A binder for this site on a bacterial CoA-binding domain-containing protein had to satisfy two kinds of chemistry at once. Nonpolar side chains, which are best shielded from water, lay close to acidic and basic ones, which need water or a polar partner. The starting point was a helical minibinder of 74 residues.

Target sequence: MSNIARILQDSRIIAIVGMSDKPERASHEVADYLLRHGYRVLPVNPALAGRDVLGQRAYATLTQAAAAVAPARIDIVDCFRKPADILPIAEEAIAVKAGCLWLQLDVINEEAAQLARAAGLDVVMDHCTKIEHRKLAVAA

Starting binder: GEEEEEEELFEQMMFILRRLFEYPGRPFDPEREERRLRAVLRALERRNPGRSPREIYRSVRRMLRRILSRFEAQ

Computed backbone of the complex, before any changes:
Amino acid sequence: MSNIARILQDSRIIAIVGMSDKPERASHEVADYLLRHGYRVLPVNPALAGRDVLGQRAYATLTQAAAAVAPARIDIVDCFRKPADILPIAEEAIAVKAGCLWLQLDVINEEAAQLARAAGLDVVMDHCTKIEHRKLAVAA
Amino acid sequence: GEEEEEEELFEQMMFILRRLFEYPGRPFDPEREERRLRAVLRALERRNPGRSPREIYRSVRRMLRRILSRFEAQ
Repeated sequence: MSNIARILQDSRIIAIVGMSDKPERASHEVADYLLRHGYRVLPVNPALAGRDVLGQRAYATLTQAAAAVAPARIDIVDCFRKPADILPIAEEAIAVKAGCLWLQLDVINEEAAQLARAAGLDVVMDHCTKIEHRKLAVAA
Repeated sequence: GEEEEEEELFEQMMFILRRLFEYPGRPFDPEREERRLRAVLRALERRNPGRSPREIYRSVRRMLRRILSRFEAQ
């Protein structure tokens, strides 16, 4: 079993950083997919804070989302932000003791990855959570 | 297998296209864009009989990633 497969199978709570309220955007499509497959999804976007997206309360920050699910942890921080924005997100994921820093397809930041790994988080880069989860469903 | 890898590459290309339509914020119609992408891939396969479909798909994905990266760097 791949490390990605293990992470997805062992996770229950996924924060989506860079969540959009527009159905045609990738973050919204992925969030909808994950919800339909049994994950608890925490939308994170300052612009959406306090509103519901896909029936889920959106939070301004990852820290606020983590507080909302405490004492449970956020298993995956699923990042839909551009590479230049990732380092602060990685620092926040470390601070809330998330399980995994996950950078979506075409999002790569080696500095953030090294920082998160050194702090004990799993790191995935350049992969889509939906696409990888679908592989598990097909293989079953 | 090769068909499963091709479908994964196609899905990744569609994901990148969704993000590209955010610049300049044009409406994205998944069915229309899927038809267009499949037509482009078929045309490239016909024009490049010495290359496998998988190689062609990887090349197109690479091109789309380069385009997206230019938009996000600005």

All structures and binding effects described here came from computation, with none measured by experiment. Every edit was made in the binder, and each variant was built from and compared with the best design so far.

## Variant 1: F15H and I16V

With F15H and I16V, the binder was predicted to bind worse. In its first helix, F15 had nestled among the target's A26, F80, Q104, L105 and C128, while I16 leaned on the target's L105. The variant could not be placed reliably on the target. Histidine is more polar than phenylalanine and valine is shorter than isoleucine, so either edit may have loosened this largely nonpolar contact.

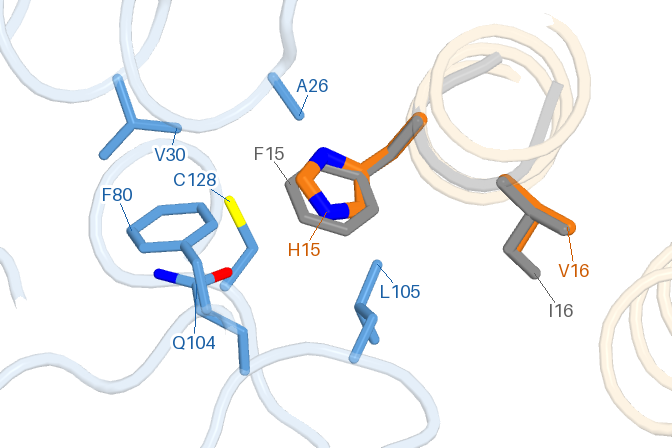
F15H and I16V near the target's A26, F80, L105 and C128, with old side chains in gray, new ones in orange and target residues in blue. Only one of the repeated predictions is pictured each time, with dashes for its possible hydrogen bonds; the discussion ignores those that don't recur across predictions.

## Variant 2: F15K and E22Y

The pair F15K and E22Y was also predicted to bind worse, and its position on the target was uncertain. Lysine offered a charged tip where the ring of F15 had met mostly nonpolar neighbors. At the same time, tyrosine removed the binder's acid beside the target's R25. Either change could have been costly.

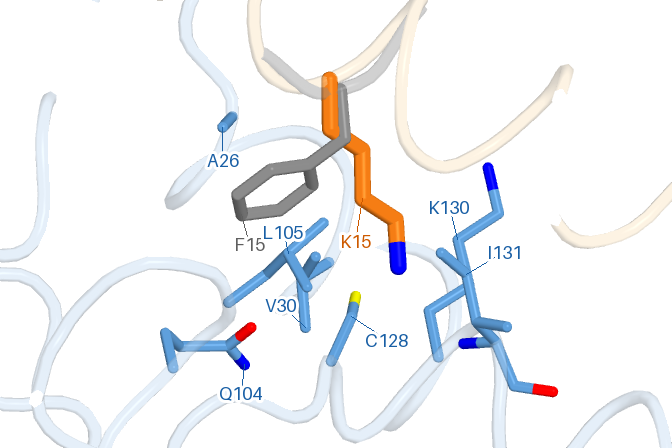
F15K, overlaid on the earlier design's pose, with the target's A26, Q104, L105 and C128.

## Variant 3: E8R and F15P

Combining E8R with F15P gave a variant predicted to bind worse, with no dependable binding arrangement. The binder's E8 had formed a salt bridge with the target's K135, though it also lay near the like-charged E132. Arginine would reverse both relationships. Proline took away the ring at position 15 and, lacking a backbone NH, may also have distorted the helix.

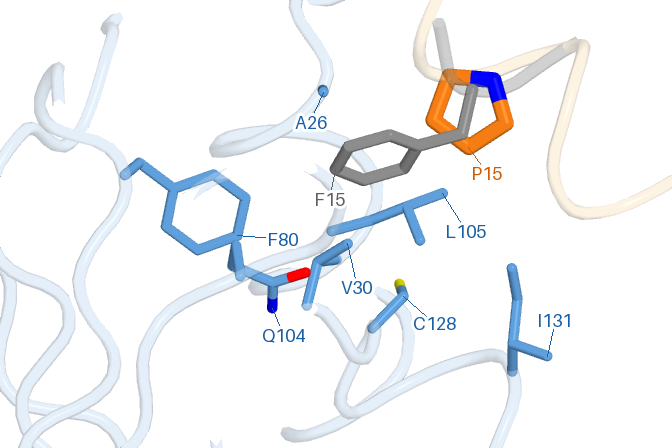
E8R's companion edit F15P, superimposed on the earlier design's pose, among the target's A26, F80, L105 and C128.

## Variant 4: E11Y and R65H

E11Y and R65H together were predicted to bind worse. The binder's E11 had formed a salt bridge with the target's R134, and R65, in the third helix, had paired with the target's D106 and D126. Tyrosine and histidine are mostly uncharged, so losing these attractions plausibly explained why the model settled on no clear complex. The starting design remained the best design so far.

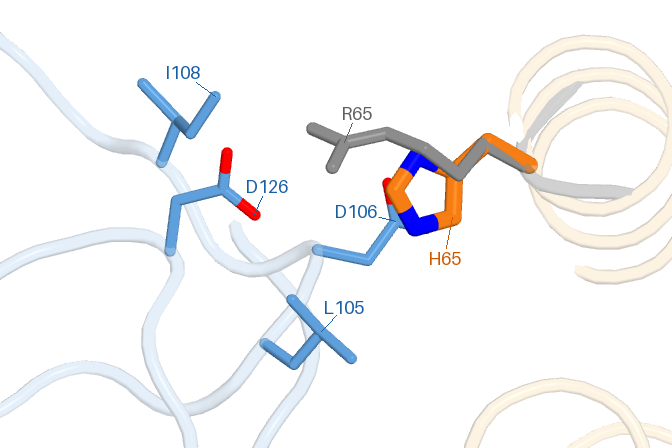
R65H, laid onto the earlier design's pose, beside the target's D106 and D126.

## Variant 5: R26L and E72A

The variant carrying R26L and E72A was predicted to bind far better. In a binder loop, R26 had only grazed the target's R25, whereas L26 made a backbone hydrogen bond to it. In the third helix, E72 had rested against the target's K82 but close to the acidic D106, and A72 just brushed K82 and P83.

Each edit removed a charge near a like charge, so reduced repulsion was a reasonable explanation, although their shares could not be separated. Elsewhere, the binder's E8 gained contact with the target's I131, and its R19 moved a hydrogen bond from the backbone of the target's L105 to that of F80. Both edits were carried forward.

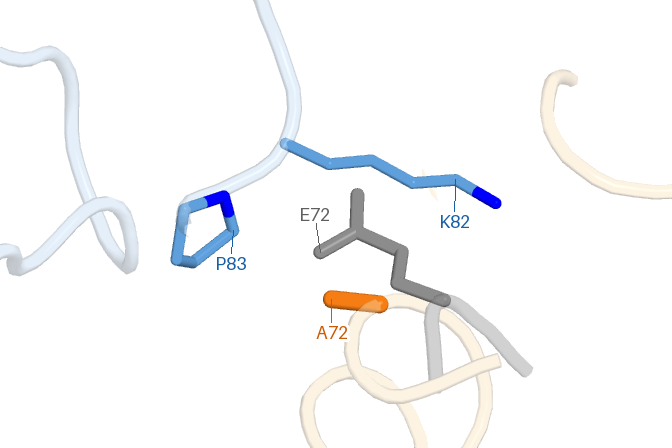
E72A with the target's K82 and P83.

## Variant 6: E11D and Y57R

Adding E11D and Y57R produced a design predicted to bind better. The shorter D11 kept the salt bridge to the target's R134 and the contact with I131, but no longer lay against R134 as E11 had. The binder's E7 gained its own salt bridge to R134, perhaps because aspartate left more room. Position 57, in the third helix, had no lasting target contact before or after, though an indirect contribution remained possible. This became the best design so far.

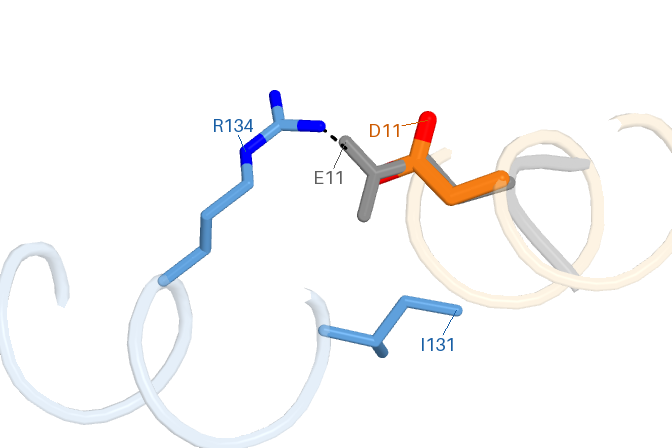
E11D next to the target's I131 and R134.

## Variant 7: D11H and A72G

D11H with A72G was predicted to bind far worse, and no trustworthy complex emerged. Histidine gave up the negative charge that D11 had presented to the target's R134. The binder's A72 had little contact to lose, but glycine tends to destabilize helices and may have frayed the end of the third.

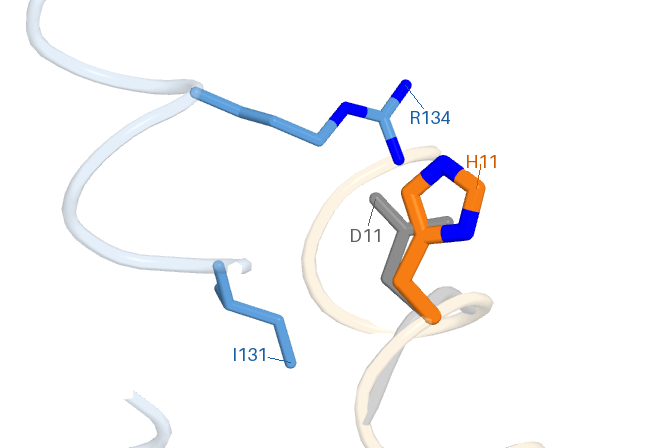
D11H, overlaid on the earlier design's pose, with the target's I131 and R134.

## Variant 8: E3A and R18Q

After E3A and R18Q, the binder was predicted to bind far worse. Position 3 had no persistent target contact in either form. In the first helix, R18 had hydrogen-bonded to the backbone of the target's E24 and lain against A26 and E29. Q18 kept the E24 bond and the A26 contact, and hydrogen-bonded to E29.

Farther away, the binder's E7 lost the target's R134, and its E8 lost I131. Removing a positive charge near target acids may have mattered, but the modest local changes did not readily explain so large a drop.

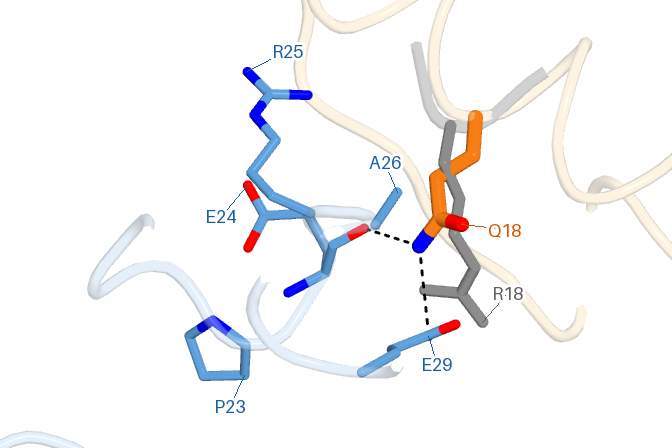
R18Q beside the target's E24, A26 and E29.

## Variant 9: Y23D and R54M

A variant with Y23D and R54M was predicted to bind far worse. The binder's Y23 had lain against the target's K82, while D23 scarcely reached it despite its opposite charge. A broad ring may have suited the lysine's hydrocarbon stem better than a short acid did. Position 54 made no sustained contact either way.

The binder's R19 regained its bond to the backbone of the target's L105 but lost contact with A26. The binder's E7 and E8 also let go of R134 and I131, respectively, suggesting a wider shift.

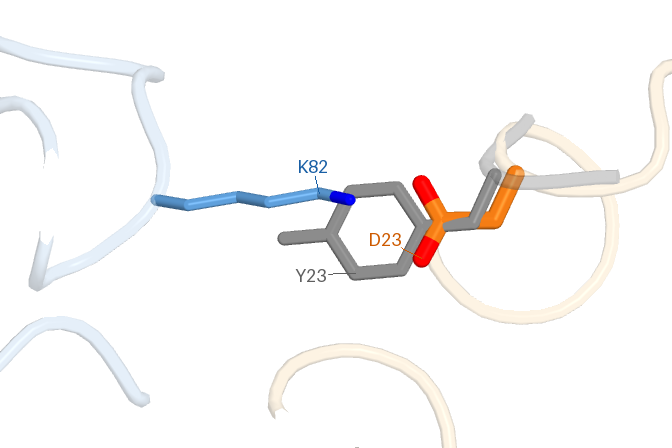
Y23D and the target's K82.

## Variant 10: R18H and Q74E

R18H and Q74E yielded a design predicted to bind far worse, with an unresolved placement. Histidine lacked the reach and steady charge that R18 had brought to the target's E24 and E29. The binder's terminal Q74 had bonded to the target's K82 through its backbone, which glutamate could in principle still do, so that edit's role was unclear.

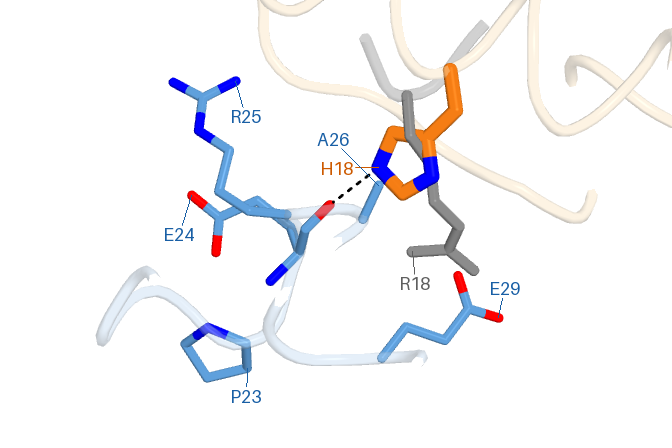
R18H near the target's E24, A26 and E29.

## Variant 11: G25T and A72W

With G25T and A72W, the design was predicted to bind far worse and could not be docked with confidence. The binder's G25 had only skimmed the target's R25, and its A72 had lightly met K82 and P83. Threonine may have restricted a loop shape that glycine allowed, while tryptophan may have been too bulky for the space.

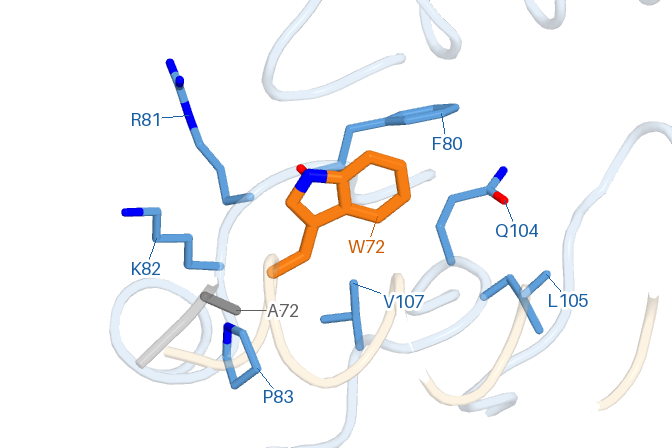
A72W, superimposed on the earlier design's pose, with the target's F80, R81, K82 and P83.

## Variant 12: E8S and R18S

The double edit E8S and R18S was predicted to bind worse. S8 lost the salt bridge to the target's K135 and retained only faint contact with it and I131. S18 lost the hydrogen bond to the target's E24 backbone and merely grazed E24, R25 and A26. The binder's E7, R19 and S69 also lost their respective contacts with the target's R134, A26 and D106.

Serine was apparently too short to do either job. The contacts did not explain why this variant suffered less than the one containing R18Q.

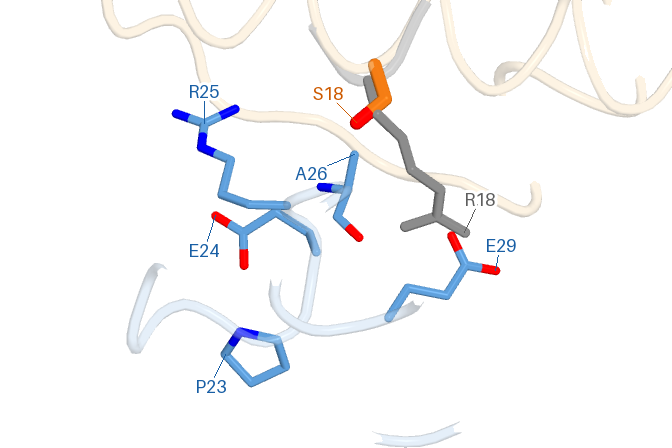
R18S with the target's E24, R25, A26 and E29.

## Variant 13: Q12K and F71L

Introducing Q12K and F71L gave a binder predicted to bind far worse, without a credible arrangement on the target. In the first helix, Q12 had fitted against the target's L105 and I131, and lysine may have been disfavored for bringing a charge to those nonpolar residues. The binder's F71 had hardly touched the target's K82, but could have helped support the fold.

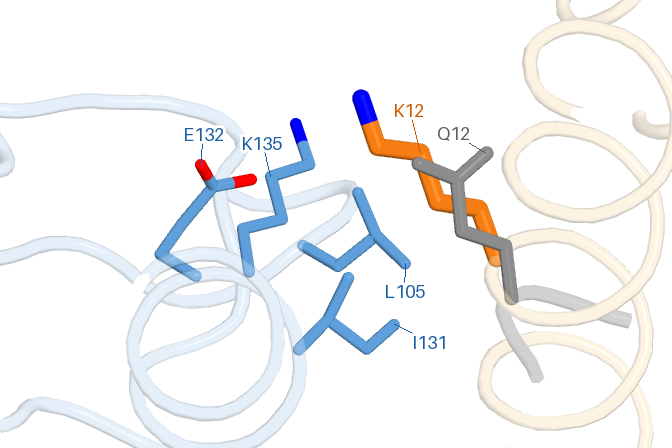
Q12K among the target's L105, I131, E132 and K135.

## Variant 14: Q12N and R18E

Q12N paired with R18E was predicted to bind far worse, leaving the complex ill defined. Asparagine kept the amide of Q12 but had less reach toward the target's L105 and I131. Glutamate could not donate the hydrogen bond that R18 had made, and it would probably be repelled by the target's E24 and E29.

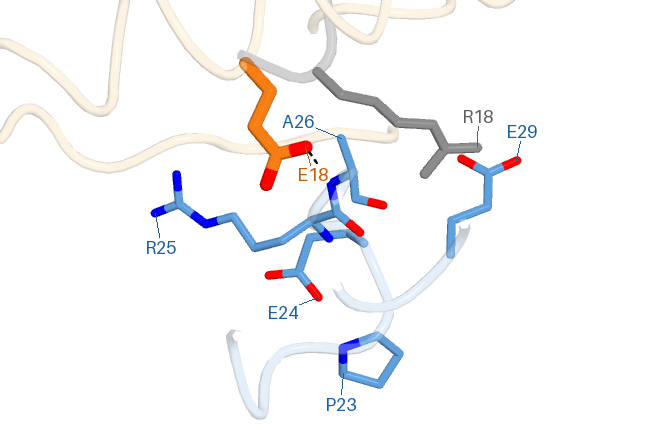
R18E beside the target's E24, A26 and E29.

## Variant 15: Q12V and R65Y

The design bearing Q12V and R65Y was predicted to bind far worse, and its binding mode was uncertain. Valine was nonpolar like the target's L105 and I131, but its short, branched shape may have fitted them less well than glutamine. Tyrosine, like histidine earlier, could not be expected to replace the salt bridges from R65 to the target's D106 and D126.

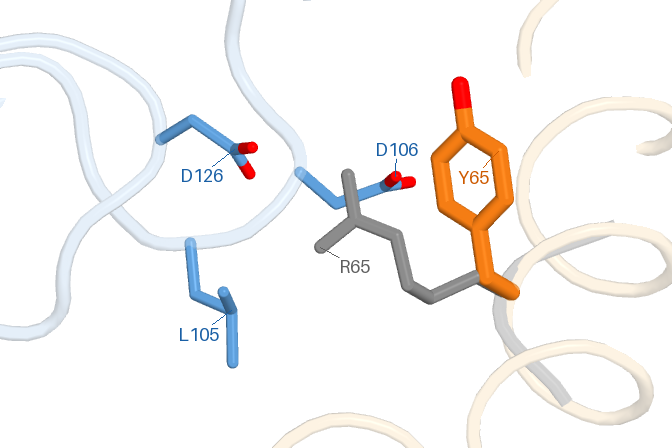
R65Y, laid onto the earlier design's pose, near the target's L105, D106 and D126.

## Variant 16: R19Y and F71S

Following R19Y and F71S, the binder was predicted to bind far worse. Its R19 had lain along the target's A26 and F80 while hydrogen-bonding to the F80 backbone, a dual role that a rigid tyrosine may not have matched. Serine also removed the ring at binder position 71. With no reliable complex, the two effects could not be told apart.

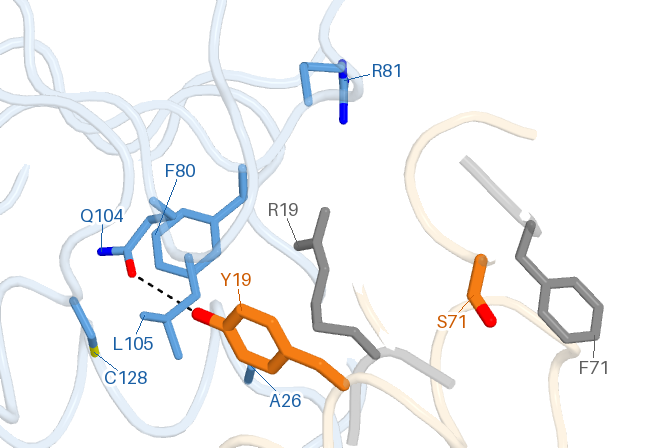
R19Y and F71S with the target's A26, F80, R81 and L105.

## Variant 17: R18L and L26I

R18L together with L26I was predicted to bind far worse and had no convincing placement. Leucine offered neither a side-chain hydrogen bond for the target's E24 backbone nor a charge to complement E29. Isoleucine branches close to the main chain and might have disturbed the backbone bond from the binder's L26 to the target's R25.

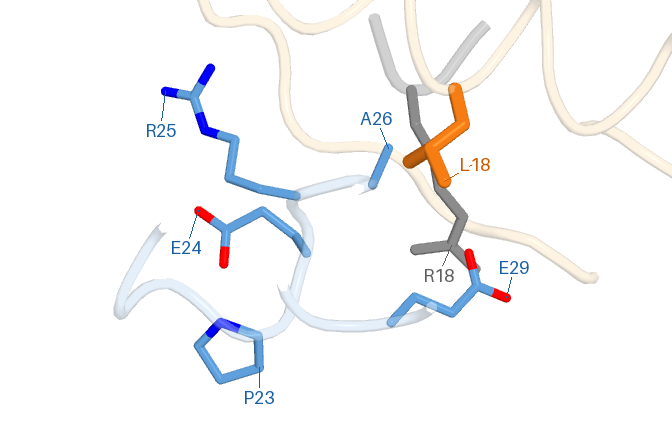
R18L near the target's E24, A26 and E29.

## Variant 18: E4Y and R18L

When R18L was combined with E4Y, the variant was predicted to bind far worse, again without a well-defined complex. The binder's E4 had touched the target's V138 at the edge of the site, and tyrosine added bulk there. The similar result with a different companion edit cast suspicion on R18L, though it was never tested alone.

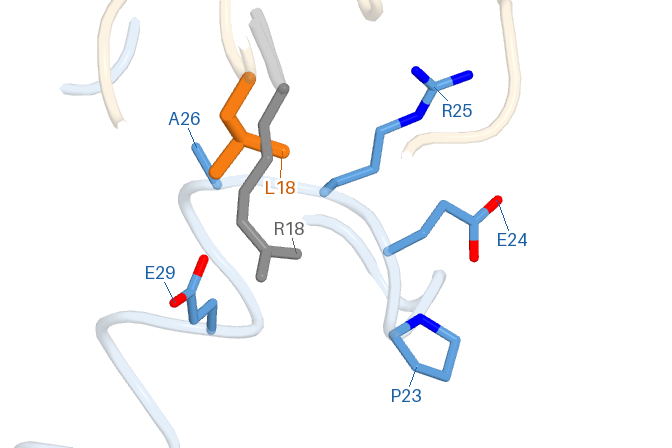
R18L with the target's P23, E24, R25, A26 and E29.

## Variant 19: Q12R and Y23E

Q12R and Y23E made a variant predicted to bind far worse, whose position on the target stayed unsettled. Arginine put a large charged group where Q12 had met the target's L105 and I131. Glutamate, like aspartate before it, traded the ring lying against the target's K82 for an acid. Both edits may have sacrificed a close fit.

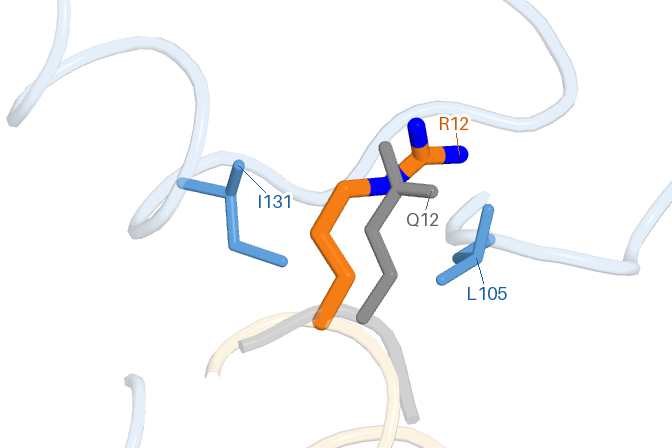
Q12R, overlaid on the earlier design's pose, beside the target's L105 and I131.

## What this target wants from a binder

The best design overall was variant 6, which carried E11D, R26L, Y57R and E72A. It was predicted to bind far better than the starting design, and its interface was modelled with confidence.

Final binder: GEEEEEEELFDQMMFILRRLFEYPGLPFDPEREERRLRAVLRALERRNPGRSPREIRRSVRRMLRRILSRFAAQ

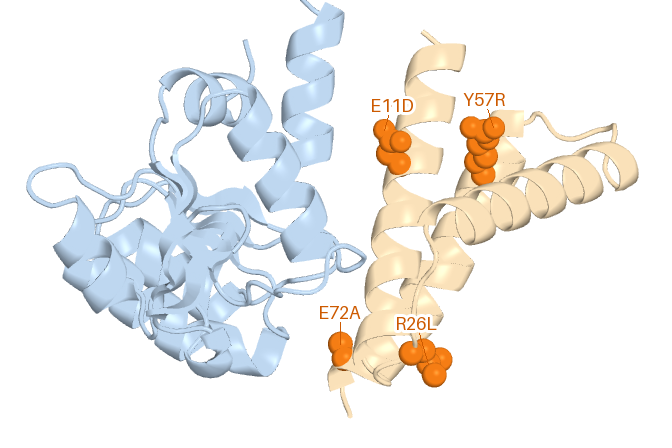
The whole final complex, with the target in pale blue, the binder in pale orange and the side chains that differ from the start as orange spheres.

Since edits came in pairs, the preferences of single positions were inferences. At the center, the predictions favored keeping the binder's aromatic F15 against the target's A26, F80, L105 and C128, flanked by nonpolar I16 and the neutral, fairly long Q12.

Around that center, they favored charges matched to the target. The binder's acidic E7 and D11 met the target's R134, and its E8 met K135. The binder's R65 paired with the target's D106 and D126, while R18 and R19 supplied long side chains that could both lie against the surface and hydrogen-bond to the backbone of the target's E24 and F80.

At the rim, the predictions favored the ring of the binder's Y23 against the target's K82, an uncharged leucine at binder position 26 and a small alanine at 72. They argued against like charges facing the target's R25 or D106, charged or polar replacements in the center, and the loss of established salt bridges. They also argued against glycine or tryptophan at binder position 72, and against swapping a well-fitted side chain for one that only offered an opposite charge.